# A nanobody against an acidic patch on a bacterial Ig-like domain

A glutamate on an exposed strand marks this site, with three nanobody side chains converging on it. Beside it lie two valines, and beyond them more glutamates. The target is a bacterial Ig-like domain-containing protein from Bacillota, and the sequence may represent just one domain. Every structure and every effect on binding described here is computed by a model, not measured.

Target: MNDFEGVSMSVVEESISKTGVTVVIENDSEKEMEYGESYALEKKINGRWYKVPIILKGNHGFEAIAYTVPPSSAVEWKTSWNGLYGTLKNGEYRIVKDVMDFREAGDYDKYNLAAEFEINE

Starting nanobody: DVQLVESGGGLVHPGGSLRLSCAASGRTSSLLDMGWFRQAPGKDREFVAAIRLRIGKTYYADSVQGRFTISRDNDKNSVYLQMNSLKPEDTAVYYCAASDDYIRVSSEEEYAYWGRGTQVTVSS

Predicted complex (target, then binder):
Amino acid sequence: MNDFEGVSMSVVEESISKTGVTVVIENDSEKEMEYGESYALEKKINGRWYKVPIILKGNHGFEAIAYTVPPSSAVEWKTSWNGLYGTLKNGEYRIVKDVMDFREAGDYDKYNLAAEFEINE
Amino acid sequence: DVQLVESGGGLVHPGGSLRLSCAASGRTSSLLDMGWFRQAPGKDREFVAAIRLRIGKTYYADSVQGRFTISRDNDKNSVYLQMNSLKPEDTAVYYCAASDDYIRVSSEEEYAYWGRGTQVTVSS
């Protein structure tokens, strides 16, 4: 988790809601990084992280869209999870997202980013 | 379209403190990164500190780490530089800079908007 030097993810505090969030993905590395629409939510319960249950019935997936974060830059990415996770309760959470050092099909490295946030409405 | 006005400069003894302010006006809702640079006479302008406005993450030059604190007040479209434990080598004109992109915050050439500067003099 947060396992690539120079690449990080942070929550835009004023964007925090029970149904979504905006994050900033920073790339201070020398590599172009890729990310997509996929993410997961985890909730902290008694000091441990648990996956937030998905409420969407049937098969689900994320759009197969790739974005880039150029070297020495940052981007914003926004998600609304109301359809996938519903309206979250108050608590401590983190959003988990993969980024990739993508070179070609079958030749990439994947890294996990996490950003913590709190809902206390 | 964006104007930056620095204030709070002045003369202070070594070990003293000053607080600089930078007020942004105009099309300020687009601003993403803001920072402070300084230029001593006969020297190149150098990075001091920066903040990513939307997440509050701060960055500092090694020479000021632990002594200077950058902060923001998004409601007033302002950033501040609290300068403590001032040294004679901190004497410079301090410039506020801003960008409407996420940039490499230490690279002065990436900032689109600049203030006119405020003089800070640290002298016994």

Numbering is sequential along each chain, with no antibody scheme applied. That central glutamate is target Glu26, met by the binder's Arg52, Lys57 and Tyr59 from CDR2. The same loop supplies Arg54 and Ile55, while CDR3 contributes Tyr102 and Arg104. Each candidate edits the binder and is compared with the current lead, initially the starting design.

## The CDR2 and CDR3 contacts

The first candidate is Tyr59Phe/Tyr102Lys. Tyr59 hydrogen-bonds to target Glu26, while Tyr102 lies against target Val24, Ala74 and Glu76 and hydrogen-bonds to that glutamate. Incorporating the pair is predicted to reduce affinity sharply. The model no longer places the nanobody with confidence. Two hydroxyls and a ring are lost together, so neither edit can be singled out.

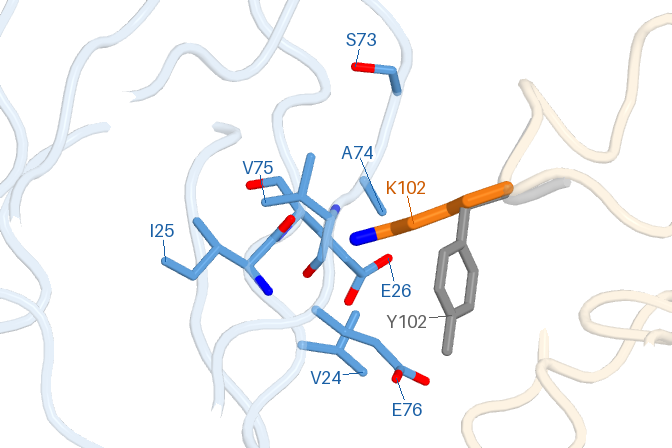
Tyr102Lys overlaid on the earlier pose near target Val24, Ala74 and Glu76, with the old side chain gray, the new one orange and target residues blue. Only one of the repeated predictions is pictured each time, with dashes for its possible hydrogen bonds; the text follows the consensus of the predictions, so the two can differ.

Asp101Thr/Arg104Lys changes two CDR3 positions. Asp101 has no persistent target contact, and Arg104 touches and hydrogen-bonds to target Ser72. What these edits do to predicted binding is strengthen it, and this becomes the current lead. Lys104 still touches Ser72, without the hydrogen bond, and Thr101 makes no lasting contact. Removing a negative charge near an acidic target may help, but the two edits are not separated.

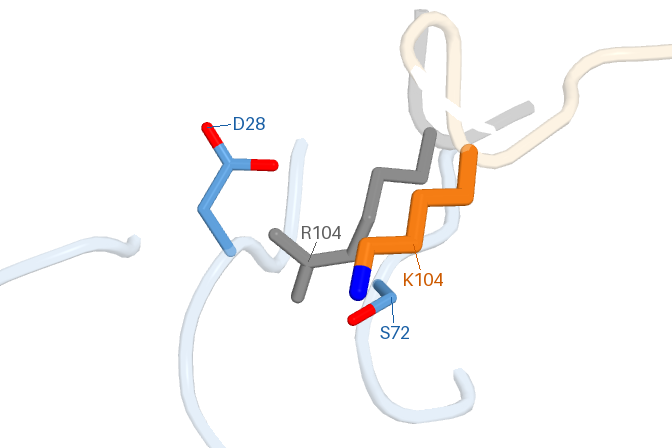
Arg104Lys with target Asp28 and Ser72.

Arg52Ile/Ile55Leu moves to CDR2, where Arg52 rests against target Glu26 in a salt bridge and Ile55 sits on target Ser10, Val12 and Val24. In the presence of these edits, modelled binding appears greatly diminished, with no reliable pose. Isoleucine cannot pair with a carboxylate, and leucine branches differently from the residue it replaces. Either could be responsible.

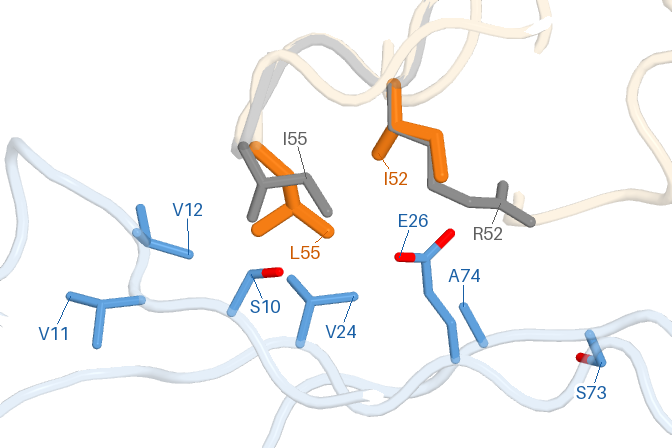
Arg52Ile and Ile55Leu superimposed on the earlier pose, with target Ser10, Val12, Val24 and Glu26.

In Arg54Gly/Lys104Arg, the second edit restores the original neighbor of target Ser72. Arg54, in the current lead, lies against target Val12 and Glu76 and forms a salt bridge with the latter. With this pair, the predicted association seems to deteriorate badly. Gly54 only grazes target Val11, Val12 and Glu13, while Arg104 still touches Ser72. Binder Arg52 loses its packing against Glu26, and binder Arg72 gains a salt bridge to Glu13. I suspect the loss of Arg54 lets the nanobody shift, though the reversion may contribute.

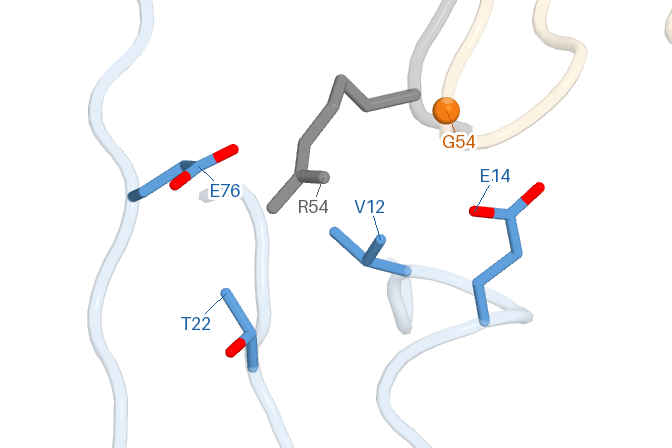
Arg54Gly with target Val12, Glu14 and Glu76.

Val105Leu lengthens a CDR3 side chain that has no regular contact with the target. From what the model says, it likely enhances binding, and it joins Thr101 and Lys104 in the current lead. Leu105 makes no regular contact either, so the interface offers no direct explanation. An effect on the loop's conformation is possible.

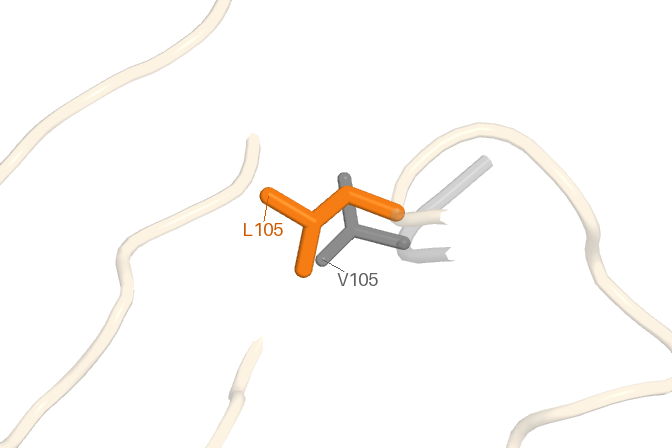
Val105Leu, with no target residue near enough to draw.

## Around target Glu76 and the valines

Arg54Leu replaces an arginine that now bridges to both target Glu14 and Glu76 while resting on Val12. Incorporating it is expected to reduce affinity. Leucine keeps the Val12 contact but forms neither salt bridge, which suggests that hydrophobic packing does only part of this position's job.

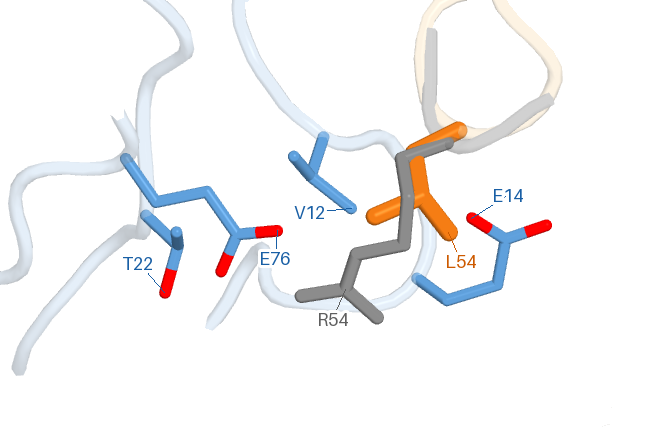
Arg54Leu with target Val12, Glu14 and Glu76.

Tyr102Asn puts a small amide in place of the ring that covers target Val24 and Ala74 and hydrogen-bonds to Glu76. What it does to computed binding is weaken it severely, and no dependable pose remains. Asparagine can donate a hydrogen bond, but it is probably too short and polar to span this surface.

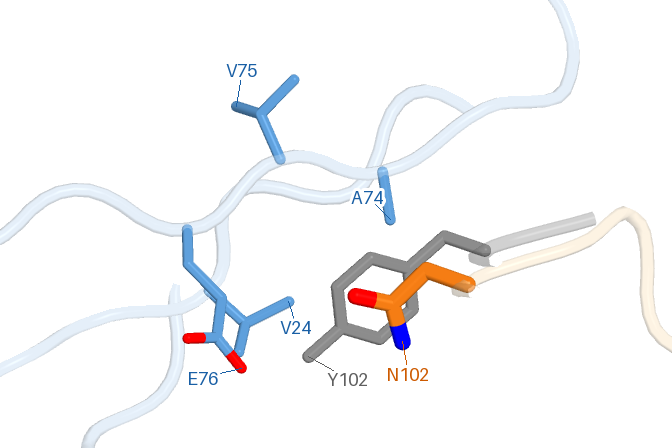
Tyr102Asn with target Val24, Ala74, Val75 and Glu76.

Ile55Tyr/Tyr102Thr alters both residues that touch target Val24: Ile55 from the Ser10 and Val12 side, and Tyr102 from the Ala74 and Glu76 side. In their presence, predicted binding appears much diminished, and the docking becomes uncertain. Tyrosine may crowd position 55 while threonine leaves a gap at 102, but their effects cannot be separated.

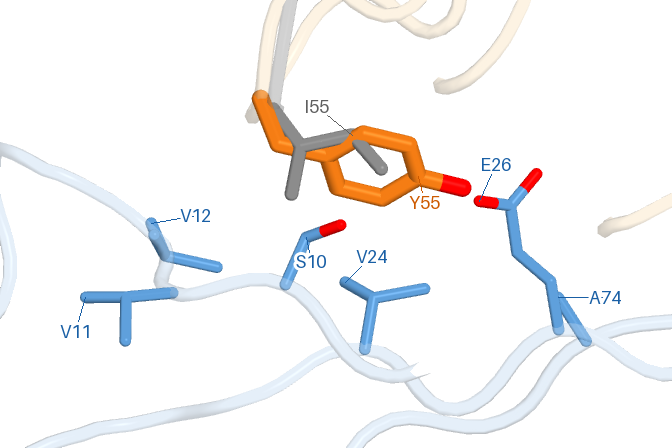
Ile55Tyr laid over the earlier pose, with target Ser10, Val12 and Val24.

Tyr102Leu offers an aliphatic side chain where the tyrosine meets target Val24, Ala74 and Glu76. With it, the modelled association seems to deteriorate. The nanobody still docks, and Leu102 touches target Ala74 and Val75, but its contacts with Val24 and Glu76 are gone. Hydrophobic bulk apparently preserves a pose without matching tyrosine's reach.

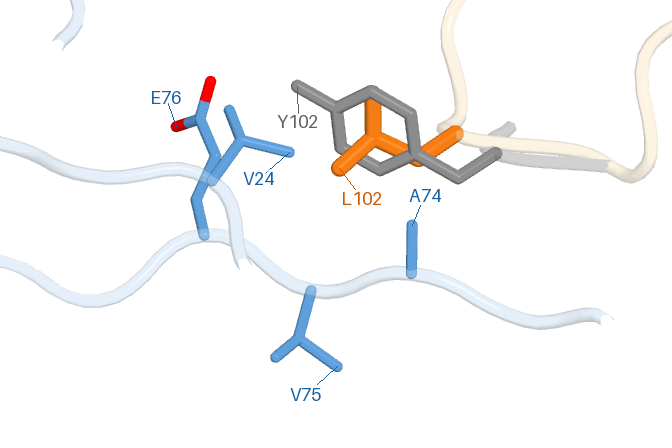
Tyr102Leu with target Val24, Ala74, Val75 and Glu76.

Tyr102Phe removes only the hydroxyl, the group that hydrogen-bonds to target Glu76. From what the model says, this likely diminishes binding. Phe102 retains target Val24 and Ala74 and picks up Val75, but lets go of Glu76. This is a clean comparison, and it suggests that the hydroxyl adds something the ring alone cannot supply.

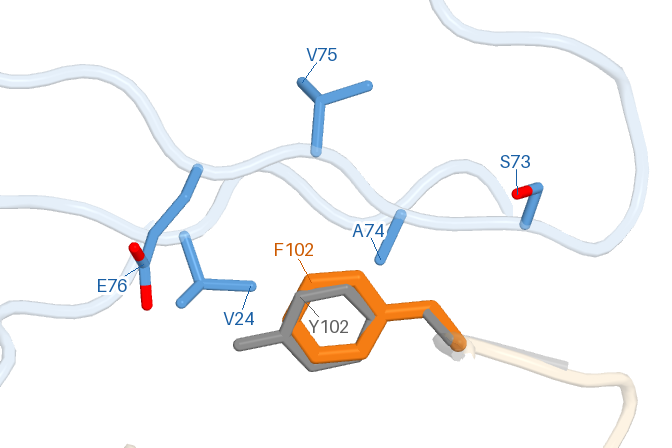
Tyr102Phe with target Val24, Ala74, Val75 and Glu76.

## CDR2 from target Glu26 to Glu14

Arg52Leu/Lys57Tyr replaces both residues that form salt bridges with target Glu26. In the current lead, Lys57 also hydrogen-bonds to target Ser8. Incorporating these edits is predicted to cut affinity steeply, and the model cannot settle on a pose. A likely reason is that Glu26 is left without either positive partner.

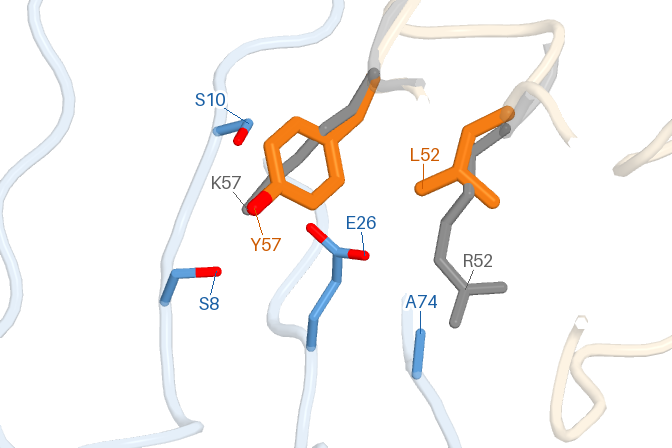
Arg52Leu and Lys57Tyr placed on the earlier pose, with target Ser8, Ser10 and Glu26.

Ile55Arg brings a positive charge to the position resting on target Ser10, Val12 and Val24. What it does to predicted binding is weaken it drastically, leaving no trustworthy pose. Although the site is acidic overall, this spot is largely nonpolar, and a long, charged side chain probably fits poorly against the valines.

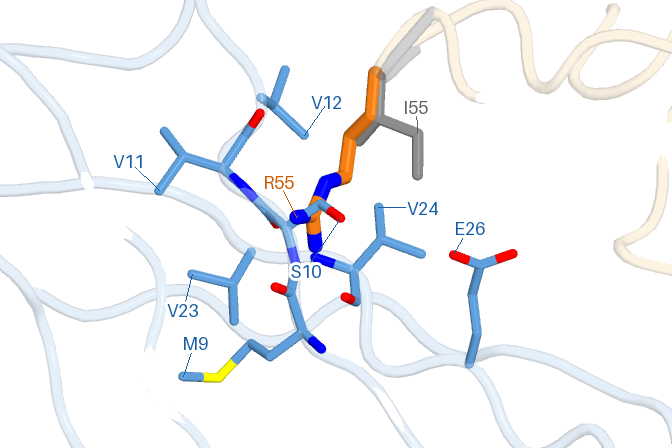
Ile55Arg overlaid on the earlier pose, with target Ser10, Val12, Val24 and Glu26.

Arg54Tyr substitutes a ring for the side chain that lies on target Val12 and pairs with Glu14 and Glu76. In its presence, computed binding appears strongly diminished. Tyr54 merely brushes target Val12, Glu13 and Glu14, and binder Tyr102 loses its contact with Val24. Glycine, leucine and tyrosine all lack arginine's charge. Only leucine stays seated on Val12, which may explain its smaller penalty.

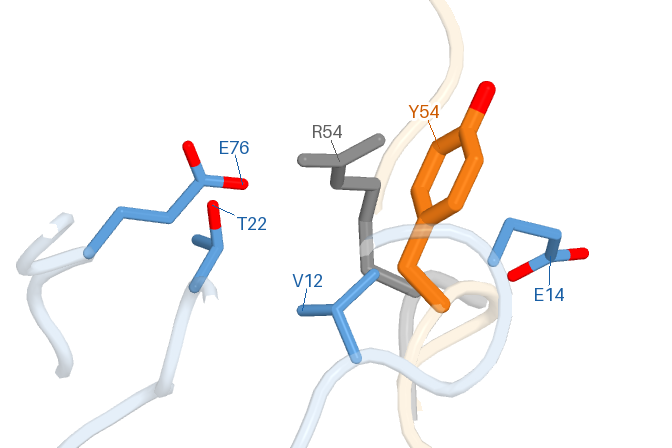
Arg54Tyr with target Val12, Glu14 and Glu76.

Lys57Tyr on its own changes the residue linking target Ser8 and Glu26, while leaving Arg52 in place. With this edit, the predicted association seems to deteriorate sharply, and no convincing pose emerges. The lost salt bridge and hydrogen bond, or the added bulk, could be the cause. This edit alone could account for the Arg52Leu/Lys57Tyr result, so that pair says little about Arg52.

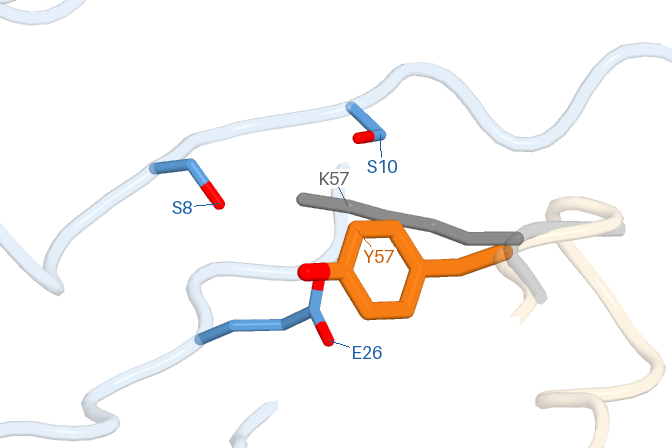
Lys57Tyr superimposed on the earlier pose, with target Ser8, Ser10 and Glu26.

## Loop positions beside the interface

Gly56Ser/Asp100Glu changes one residue in CDR2 and one in CDR3, neither in sustained contact with the target. From what the model says, the pair likely enhances binding, and it is carried forward. Neither new side chain makes a sustained contact. Serine might restrain the backbone between Ile55 and Lys57, but the contacts do not explain the gain or assign it to either edit.

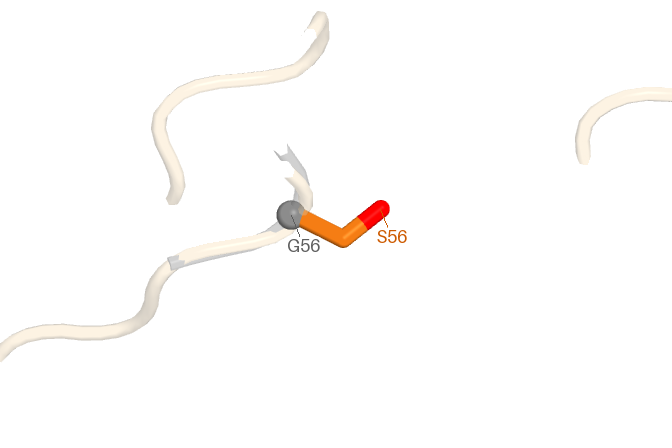
Gly56Ser, with no target residue close enough to show.

## What the target wants

The best design overall carries Gly56Ser/Asp100Glu/Asp101Thr/Arg104Lys/Val105Leu. Its predicted binding is far better than the starting design's, though the model is only moderately confident of the interface.

Final nanobody: DVQLVESGGGLVHPGGSLRLSCAASGRTSSLLDMGWFRQAPGKDREFVAAIRLRISKTYYADSVQGRFTISRDNDKNSVYLQMNSLKPEDTAVYYCAASETYIKLSSEEEYAYWGRGTQVTVSS

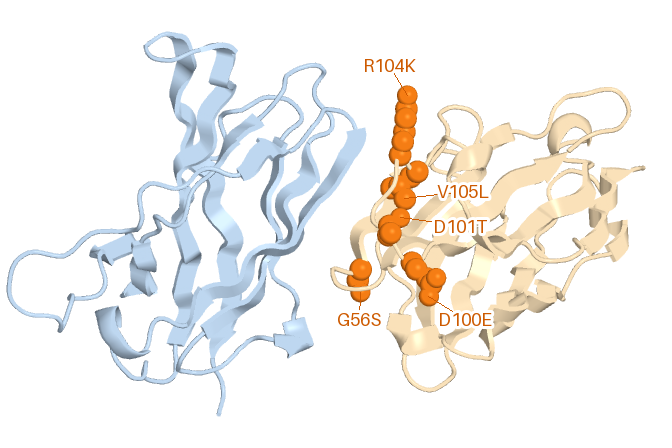
The whole final complex, with the target pale blue, the binder pale orange and side chains that differ from the start as orange spheres.

The predictions favor positive charges on either side of a hydrophobic center. On one side, binder Arg52, Lys57 and Tyr59 meet target Glu26. The evidence is most direct for Lys57, since the other two change only in paired edits. On the other side, Arg54 lies across target Val12 and pairs with Glu14 and Glu76.

Between them, the model prefers nonpolar isoleucine at binder position 55 and tyrosine at 102, its ring on target Val24 and Ala74 and its hydroxyl on Glu76. At position 104, lysine is compatible with the target Ser72 contact.

The predictions argue against neutral replacements for Arg54 or Lys57, arginine against the valines, and small polar residues at 102. Every predicted gain leaves this core intact and involves loop positions at or beyond the edge of the interface.